Our target is the PTS sugar transporter subunit IIA from Enorma, or possibly one domain of it.

Here is the target sequence: MTQVLVLTHGDFAAGIKSSVDLLLGETDDIGIVALHEGDDIVEFKSKVEQKLEGIDDEEGAFVLVDICGGSPYNTIAQCLQGRNIECLAGVNLPMLIEAVMGARSGKSPQELALLCRTSGEEGIVDVRKRLNIA

And here is the starting nanobody, numbered straight along its chain: EVQLVESGGGLVQTGGSLRLSCTASGSDVSFFFWGWYRQVPGTQYELVAGIFYNGRTFYEDSVKGRFTISRDNAKNTLYLQMNSLKPEDTGMYYCAGSDLAEAKRSWGQGTQVTVSS

Predicted starting complex, target first:
């Protein structure tokens, strides 16, 4: 089963996981690594590598990060070469729901990258326009 | 308050079928996600199948093609048709739904499914 990982600045990873738990039930198949104020970037990378070392390469990993170009993003980018890992930046709740459901239904990291990008984009809705409010 | 009551579990041989039912009490029951979870003693709950508020279904990979989830809104009942049952499907099956109006999940008491070889 593809392993799902969320890497973010601050408590965002824990927070978005808590929303998934409320909607789908408690999850133990979402790994999180947070970068807090004052954290050592080298130690942060070590924590990310430790999460990845526990993953069978045949299963692979799908990684969601908060913002393109940030430290979590740069860290995971250094880990991609030669590994069965896919990553999307700009995580939102529709993306994480899709990632968890897709992984549980046997989707590969590559399939998740396509599905989650679509779900994330489609989950961004202009509420005024959708409800026809002038 | 939403109350969920499961039924339909039992003992069945490999290759057999069971149909689980989960009836919700309440005239305005509305779940974002309404599904079936199973637990083998000593393990955490595993999501088996579910239905989102918009009708989209989910199936865990090991049950895909064998199990069918459906909902009868008139009866406030969620069904799980389990075909081609295997010993690995043995466990306590719980019905649960996310009630966004109260920001909580409602759980049933469970129904036992035992698949013998």
């Amino acid at each position: 089963m593809t392993q799902v990982l969320v890497l973010t600045h601050g408590d965002f990873a824990a927070g978005i996981k808590s929303s998934v738990d409320l909607l789908l039930g408690e999850t133990d198949d979402i790994g999180i690594v947070a970068l807090h104020e004052g954290d050592d970037i080298v130690e942060f990378k070590s924590k990310v590598e430790q999460k990845l070392e526990g993953i069978d390469d045949e299963e692979g990993a799908f990684v969601l990060v908060d913002i393109c170009g940030g430290s979590p993003y740069n860290t995971i980018a250094q880990c991609l070469q030669g590994r069965n890992i896919e990553c999307l930046a700009g995580v939102n709740l529709p993306m994480l729901i899709e990632a968890v459901m897709g992984a549980r239904s046997g989707k590969s990291p590559q399939e998740l990258a396509l599905l989650c990008r679509t779900s994330g984009e489609e989950g961004i809705v202009d509420v005024r326009k959708r409800l026809n409010i002038a | 308050e939403v109350q969920l009551v499961e039924s339909g579990g039992g003992l069945v041989q490999t290759g057999g079928s069971l149909r689980l039912s989960c009836t919700a009490s309440g005239s305005d029951v509305s779940f974002f996600f309404w599904g079936w979870y199973r637990q083998v003693p000593g393990t955490q709950y595993e999501l088996v199948a579910g239905i989102f508020y918009n009708g989209r279904t989910f199936y865990e990979d090991s049950v895909k093609g064998r199990f069918t989830i459906s909902r009868d809104n008139a009866k406030n009942t969620l069904y799980l048709q389990m075909n081609s049952l295997k010993p690995e499907d043995t466990g306590m099956y719980y019905c649960a739904g996310s009630d966004l109006a109260e920001a909580k999940r409602s759980w049933g008491q469970g129904t036992q499914v035992t698949v013998s070889s």

Every structure and outcome you will meet comes from computer prediction, and none from an assay.

## Mutant 1: R56K and S98A

Following R56K and S98A in the binder, the predicted complex is more stable. In CDR2, Lys56 makes the same salt bridge to the target's Glu98 that arginine did. In CDR3, Ala98 gives up serine's hydrogen bond to the backbone of target Leu23 but still rests against that leucine, so perhaps a small nonpolar group suits the spot. Elsewhere, the binder's Lys64 settles against target Ser105, while its Leu100 leaves Leu23. We can't divide the credit, and both mutations go into the running best.

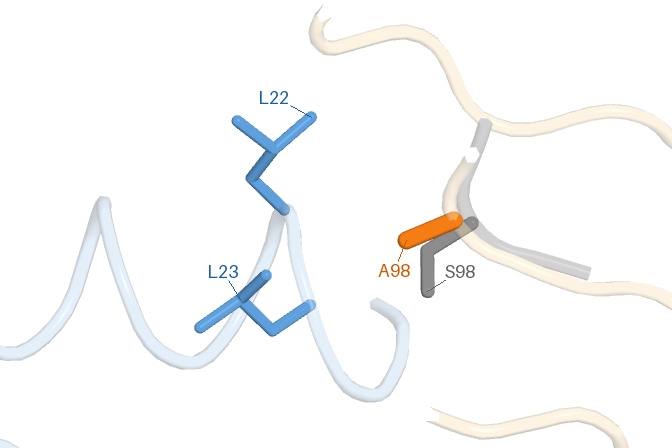
S98A beside target Leu22 and Leu23, with the old side chain in gray, the new one in orange and target residues in blue. Each close-up shows one of several predicted models, with close polar atoms joined by dashes; the text follows the consensus of the predictions, so the two can differ.

## Mutant 2: F32H, N54D and L100M

Judged against the running best, F32H, N54D and L100M confer improved predicted binding. Look at CDR3: where Leu100 had no lasting contact, Met100 lies against the target's Leu22 and Leu23. A long, flexible, nonpolar side chain plausibly reaches them more easily. In CDR1, His32 keeps phenylalanine's contact with target Leu23 but loses Ile97, and position 54 in CDR2 stays off the target. The binder's Phe33 also gains Leu23, as its Phe52 loses Leu24. Methionine is a tempting explanation, but it isn't isolated. We carry all three forward.

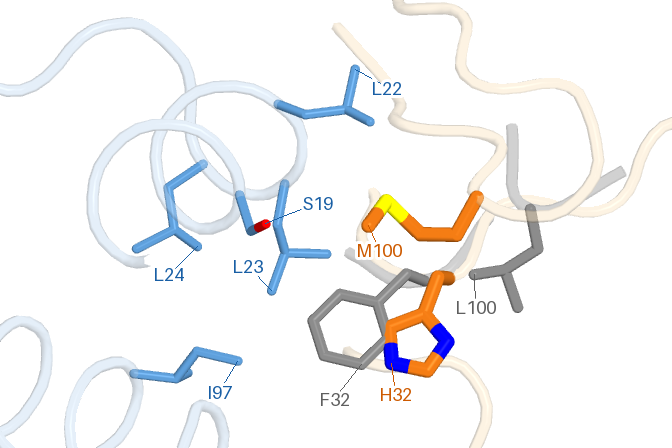
F32H and L100M, with target residues including Leu22, Leu23 and Ile97.

## Mutant 3: F52Y, Y59R and M100V

What happens to predicted binding with F52Y, Y59R and M100V is that it drops sharply. There is no reliable placement of the binder, so we reason from the old contacts. Phe52 in CDR2 sat against the target's Ile97 and Met101, where tyrosine's hydroxyl may be unwelcome. Valine may be too short to replace Met100 on target Leu22 and Leu23, while Tyr59 only grazed Ser105. We keep mutant 2.

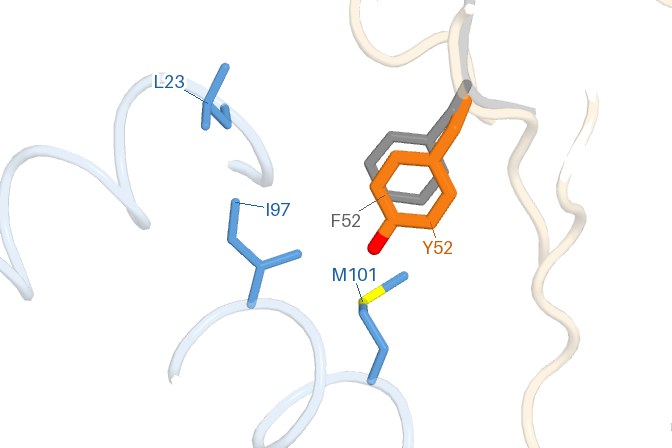
F52Y with target Leu23, Ile97 and Met101.

## Mutant 4: K56R and A103G

After K56R and A103G, the modelled complex is less stable. Arg56 still pairs with the target's Glu98, and position 103 in CDR3 just brushes target Leu22 either way. So the contacts don't explain the loss. Lysine may fit better, or glycine may loosen the loop. Neither mutation stays.

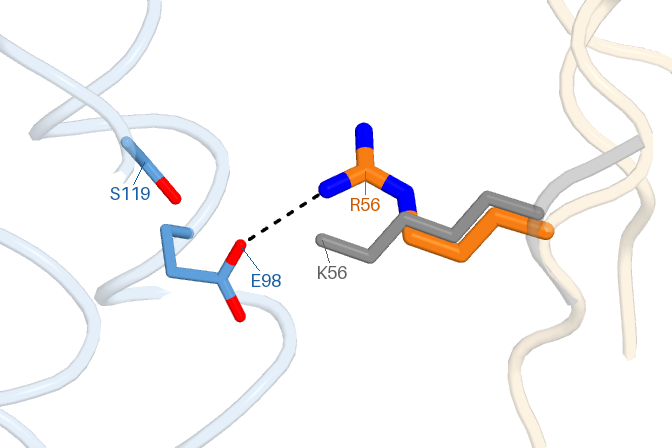
K56R with target Glu98 and Ser119.

## Mutant 5: F33G and A103F

Compared with the running best, F33G and A103F give far weaker predicted binding, and no convincing complex emerges. Phe33 in CDR1 touched three greasy target residues, Leu23, Leu24 and Met101, and glycine has no side chain to cover them. A bulky ring at 103 might also crowd target Leu22. We drop both.

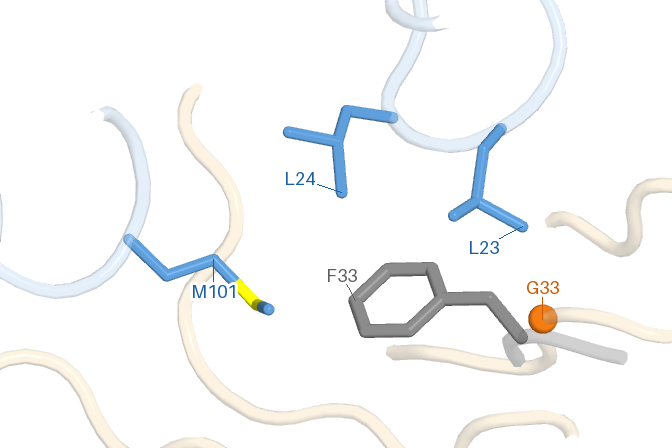
F33G with target Leu23, Leu24 and Met101.

## Mutant 6: T57I and A101D

With T57I and A101D, predicted binding goes up. Yet neither position 57 in CDR2 nor 101 in CDR3 holds a contact with the target, before or after. An effect on loop shape is possible, but the contacts offer no explanation. Both join the running best.

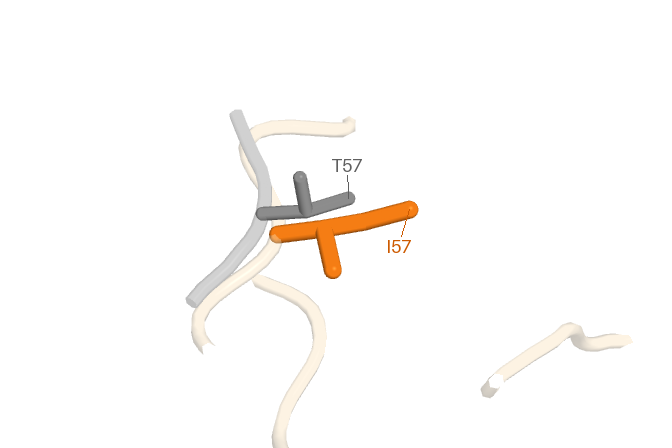
T57I, with no target residue near enough to draw.

## Mutant 7: F52S and Y59W

Following F52S and Y59W, the computed complex is much less stable. Small, polar Ser52 loses phenylalanine's hold on the target's Ile97 and Met101. Trp59 makes a backbone hydrogen bond to target Ser105, which tyrosine only skimmed, but the binder's Lys64 loses both its hydrogen bond and its packing there. The lost nonpolar contact is a likely cost, though the shuffle around Ser105 may matter too. Mutant 6 stays.

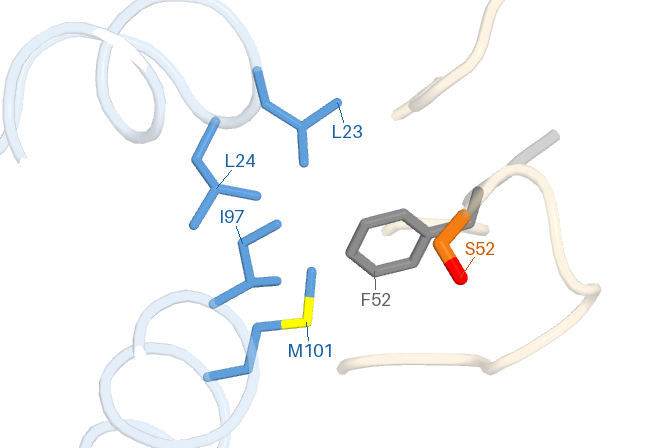
F52S with target Leu23, Leu24, Ile97 and Met101.

## Mutant 8: S30N, W34M and E102R

Set against the running best, S30N, W34M and E102R leave predicted binding about the same. Positions 30 and 34 in CDR1 and 102 in CDR3 don't engage the target in either version, which may be why even a charge reversal passes quietly. The binder's Phe52 picks up target Leu23, and its Tyr37 stops leaning on Leu24. We take none forward.

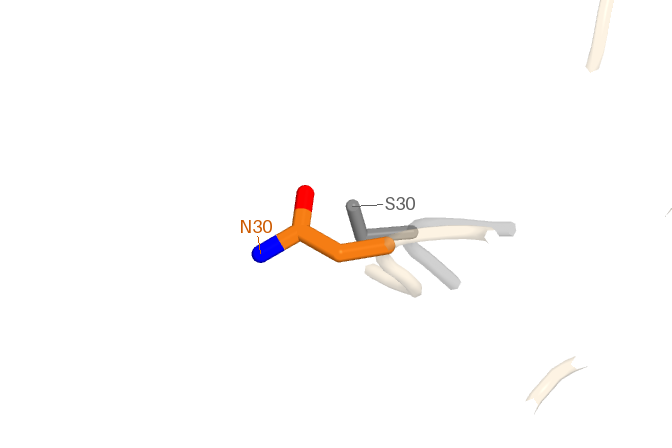
S30N, with no target residue within drawing range.

## Mutant 9: H32N and F52L

What predicted binding does with H32N and F52L is stay roughly put. Asn32, like the histidine by now, only skims the target's Leu23. Leu52 keeps target Ile97 and Met101 and adds Leu23, although the binder's Phe33 and Leu47 lose Met101. This suggests that position 52 can manage without a ring, given a suitable nonpolar replacement. The running best is unchanged.

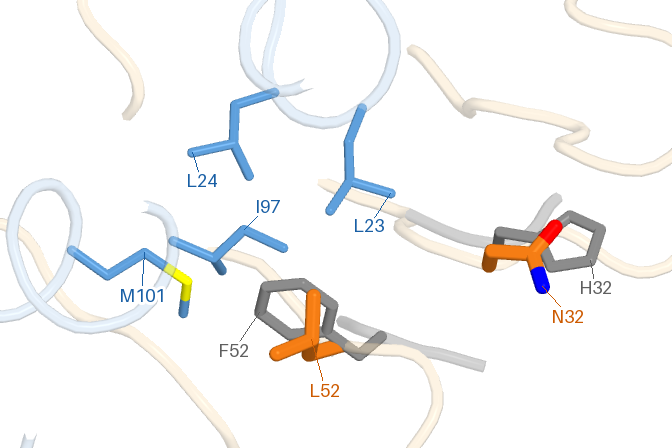
F52L and H32N with target Leu23, Leu24, Ile97 and Met101.

## Mutant 10: F58V, Y59W and R105Y

Once F58V, Y59W and R105Y are in, the predicted complex is far less stable, and its arrangement is uncertain. Phe58 in CDR2 lay across the target's Met101 and Arg104, a span valine may not cover. Arg105 in CDR3 hydrogen-bonded to the backbone of target Leu22 and Leu23 and nestled against Leu22 and Gly25. Tyrosine can hardly copy arginine's array of hydrogen-bond donors. Trp59, near target Ser105, could contribute as well. All three are discarded.

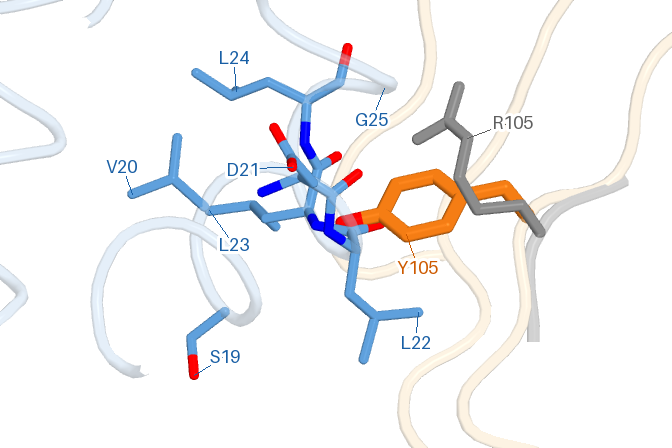
R105Y laid onto the earlier design's pose, with target residues including Leu22, Leu23 and Gly25.

## Mutant 11: F52D, F58D and K104A

Relative to the running best, F52D, F58D and K104A greatly diminish predicted binding, leaving no trustworthy docking. Two rings that shared the target's Met101 become short, charged side chains, which are costly to bury against a nonpolar surface. That seems a likelier cause than losing Lys104, a CDR3 residue that hardly reached target Leu22. We keep none of them.

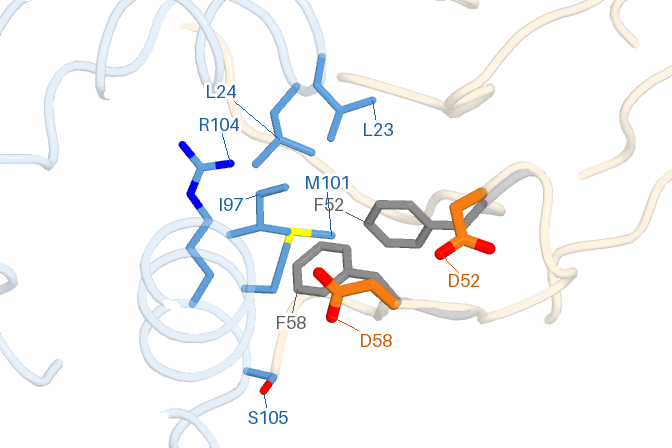
F52D and F58D laid onto the earlier design's pose, with target residues including Ile97, Met101 and Arg104.

## Mutant 12: F52I and F58I

With F52I and F58I, predicted binding falls steeply, and the binder finds no clear seat. Notice that both side chains are still hydrophobic. Isoleucine branches close to the backbone, so it may not reproduce the rings' fit against the target's Ile97, Met101 and Arg104. Shape apparently matters, though we can't say at which position. Mutant 6 remains.

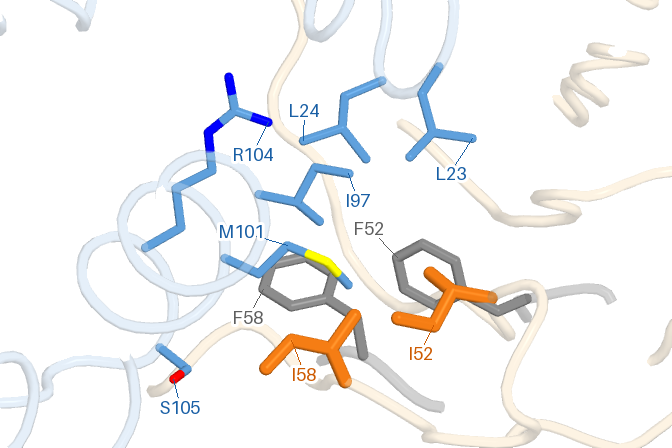
F52I and F58I, with target residues including Ile97, Met101 and Arg104.

## Mutant 13: F33L, F52D and R105V

Following F33L, F52D and R105V, the modelled complex is much less stable, with no dependable geometry. Leu33 offers less surface to the target's Leu23, Leu24 and Met101. Asp52 brings charge to where the ring met Ile97 and Met101, and valine's side chain cannot make Arg105's hydrogen bonds. Any of these could be responsible, and none is kept.

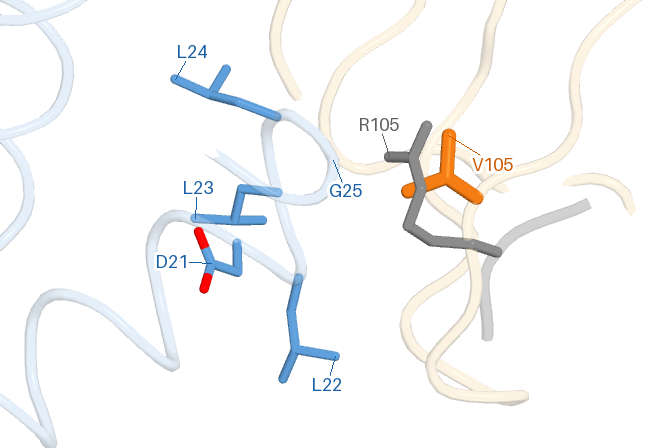
R105V, with target residues including Leu22, Leu23 and Gly25.

## Mutant 14: F33I and F58Q

Judged against the running best, F33I and F58Q confer far poorer predicted binding, and the binder's position is unresolved. Both original rings touched the target's Met101. Isoleucine is smaller and glutamine is polar, so they probably cover that patch less well. We leave both behind.

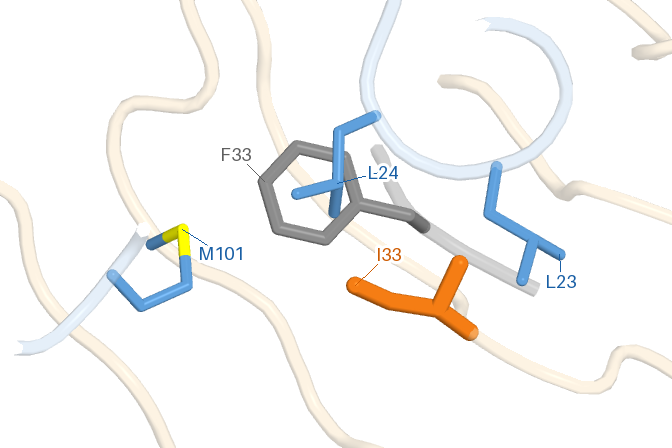
F33I with target Leu23, Leu24 and Met101.

## Mutant 15: F33N, K56R and K104Y

What happens with F33N, K56R and K104Y is that predicted binding plunges, without a credible complex to inspect. Asn33 puts a polar amide where a ring met the target's Leu23, Leu24 and Met101. That is a reasonable suspect, since Arg56 could pair with target Glu98 earlier and Lys104 was peripheral, though tyrosine's bulk may count too. These are dropped.

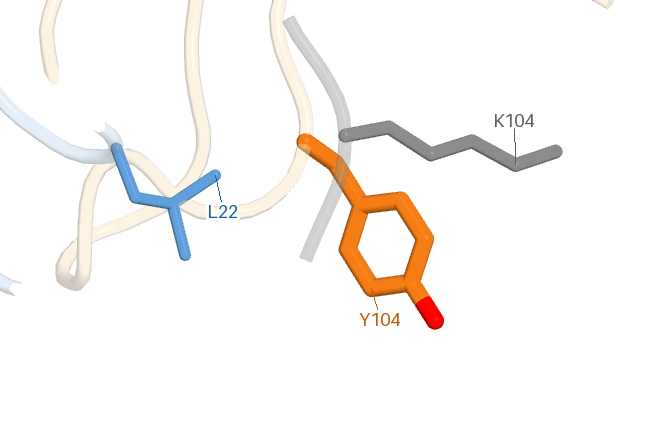
K104Y laid onto the earlier design's pose, beside target Leu22.

## What this target wants

The best design overall is mutant 6, carrying F32H, N54D, R56K, T57I, S98A, L100M and A101D. It is predicted to bind far better than the start, with a moderately confident interface.

Here is its sequence: EVQLVESGGGLVQTGGSLRLSCTASGSDVSFHFWGWYRQVPGTQYELVAGIFYDGKIFYEDSVKGRFTISRDNAKNTLYLQMNSLKPEDTGMYYCAGADMDEAKRSWGQGTQVTVSS

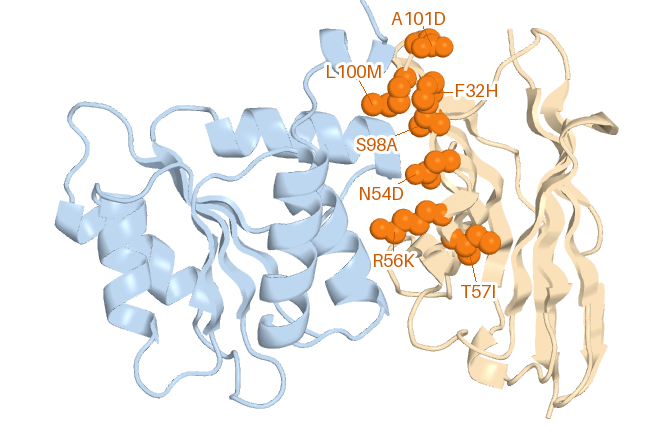
The whole final complex, with the target in pale blue, the binder in pale orange and side chains that differ from the start as orange spheres.

So what do the predictions favor? First, nonpolar cover for the target's Leu22, Leu23, Leu24, Ile97 and Met101. The binder supplies it with phenylalanines at 33, 52 and 58, helped by Leu47, Ala98 and Met100. Leucine is tolerated at 52, at least alongside H32N.

Second, they favor polar partners around that patch: Lys56 for the target's Glu98, and Arg105 for the backbone of target Leu22 and Leu23. The framework takes part too, with Tyr37, Asp61 and Lys64 hydrogen-bonding to the target backbone at Leu24, Arg104 and Ser105, respectively.

They argue against tiny, polar, charged or beta-branched replacements for the three phenylalanines, and against giving up Arg105. Remember, though, that every mutant changes several residues, so these are patterns across combinations, and whether any of these designs really binds is unknown.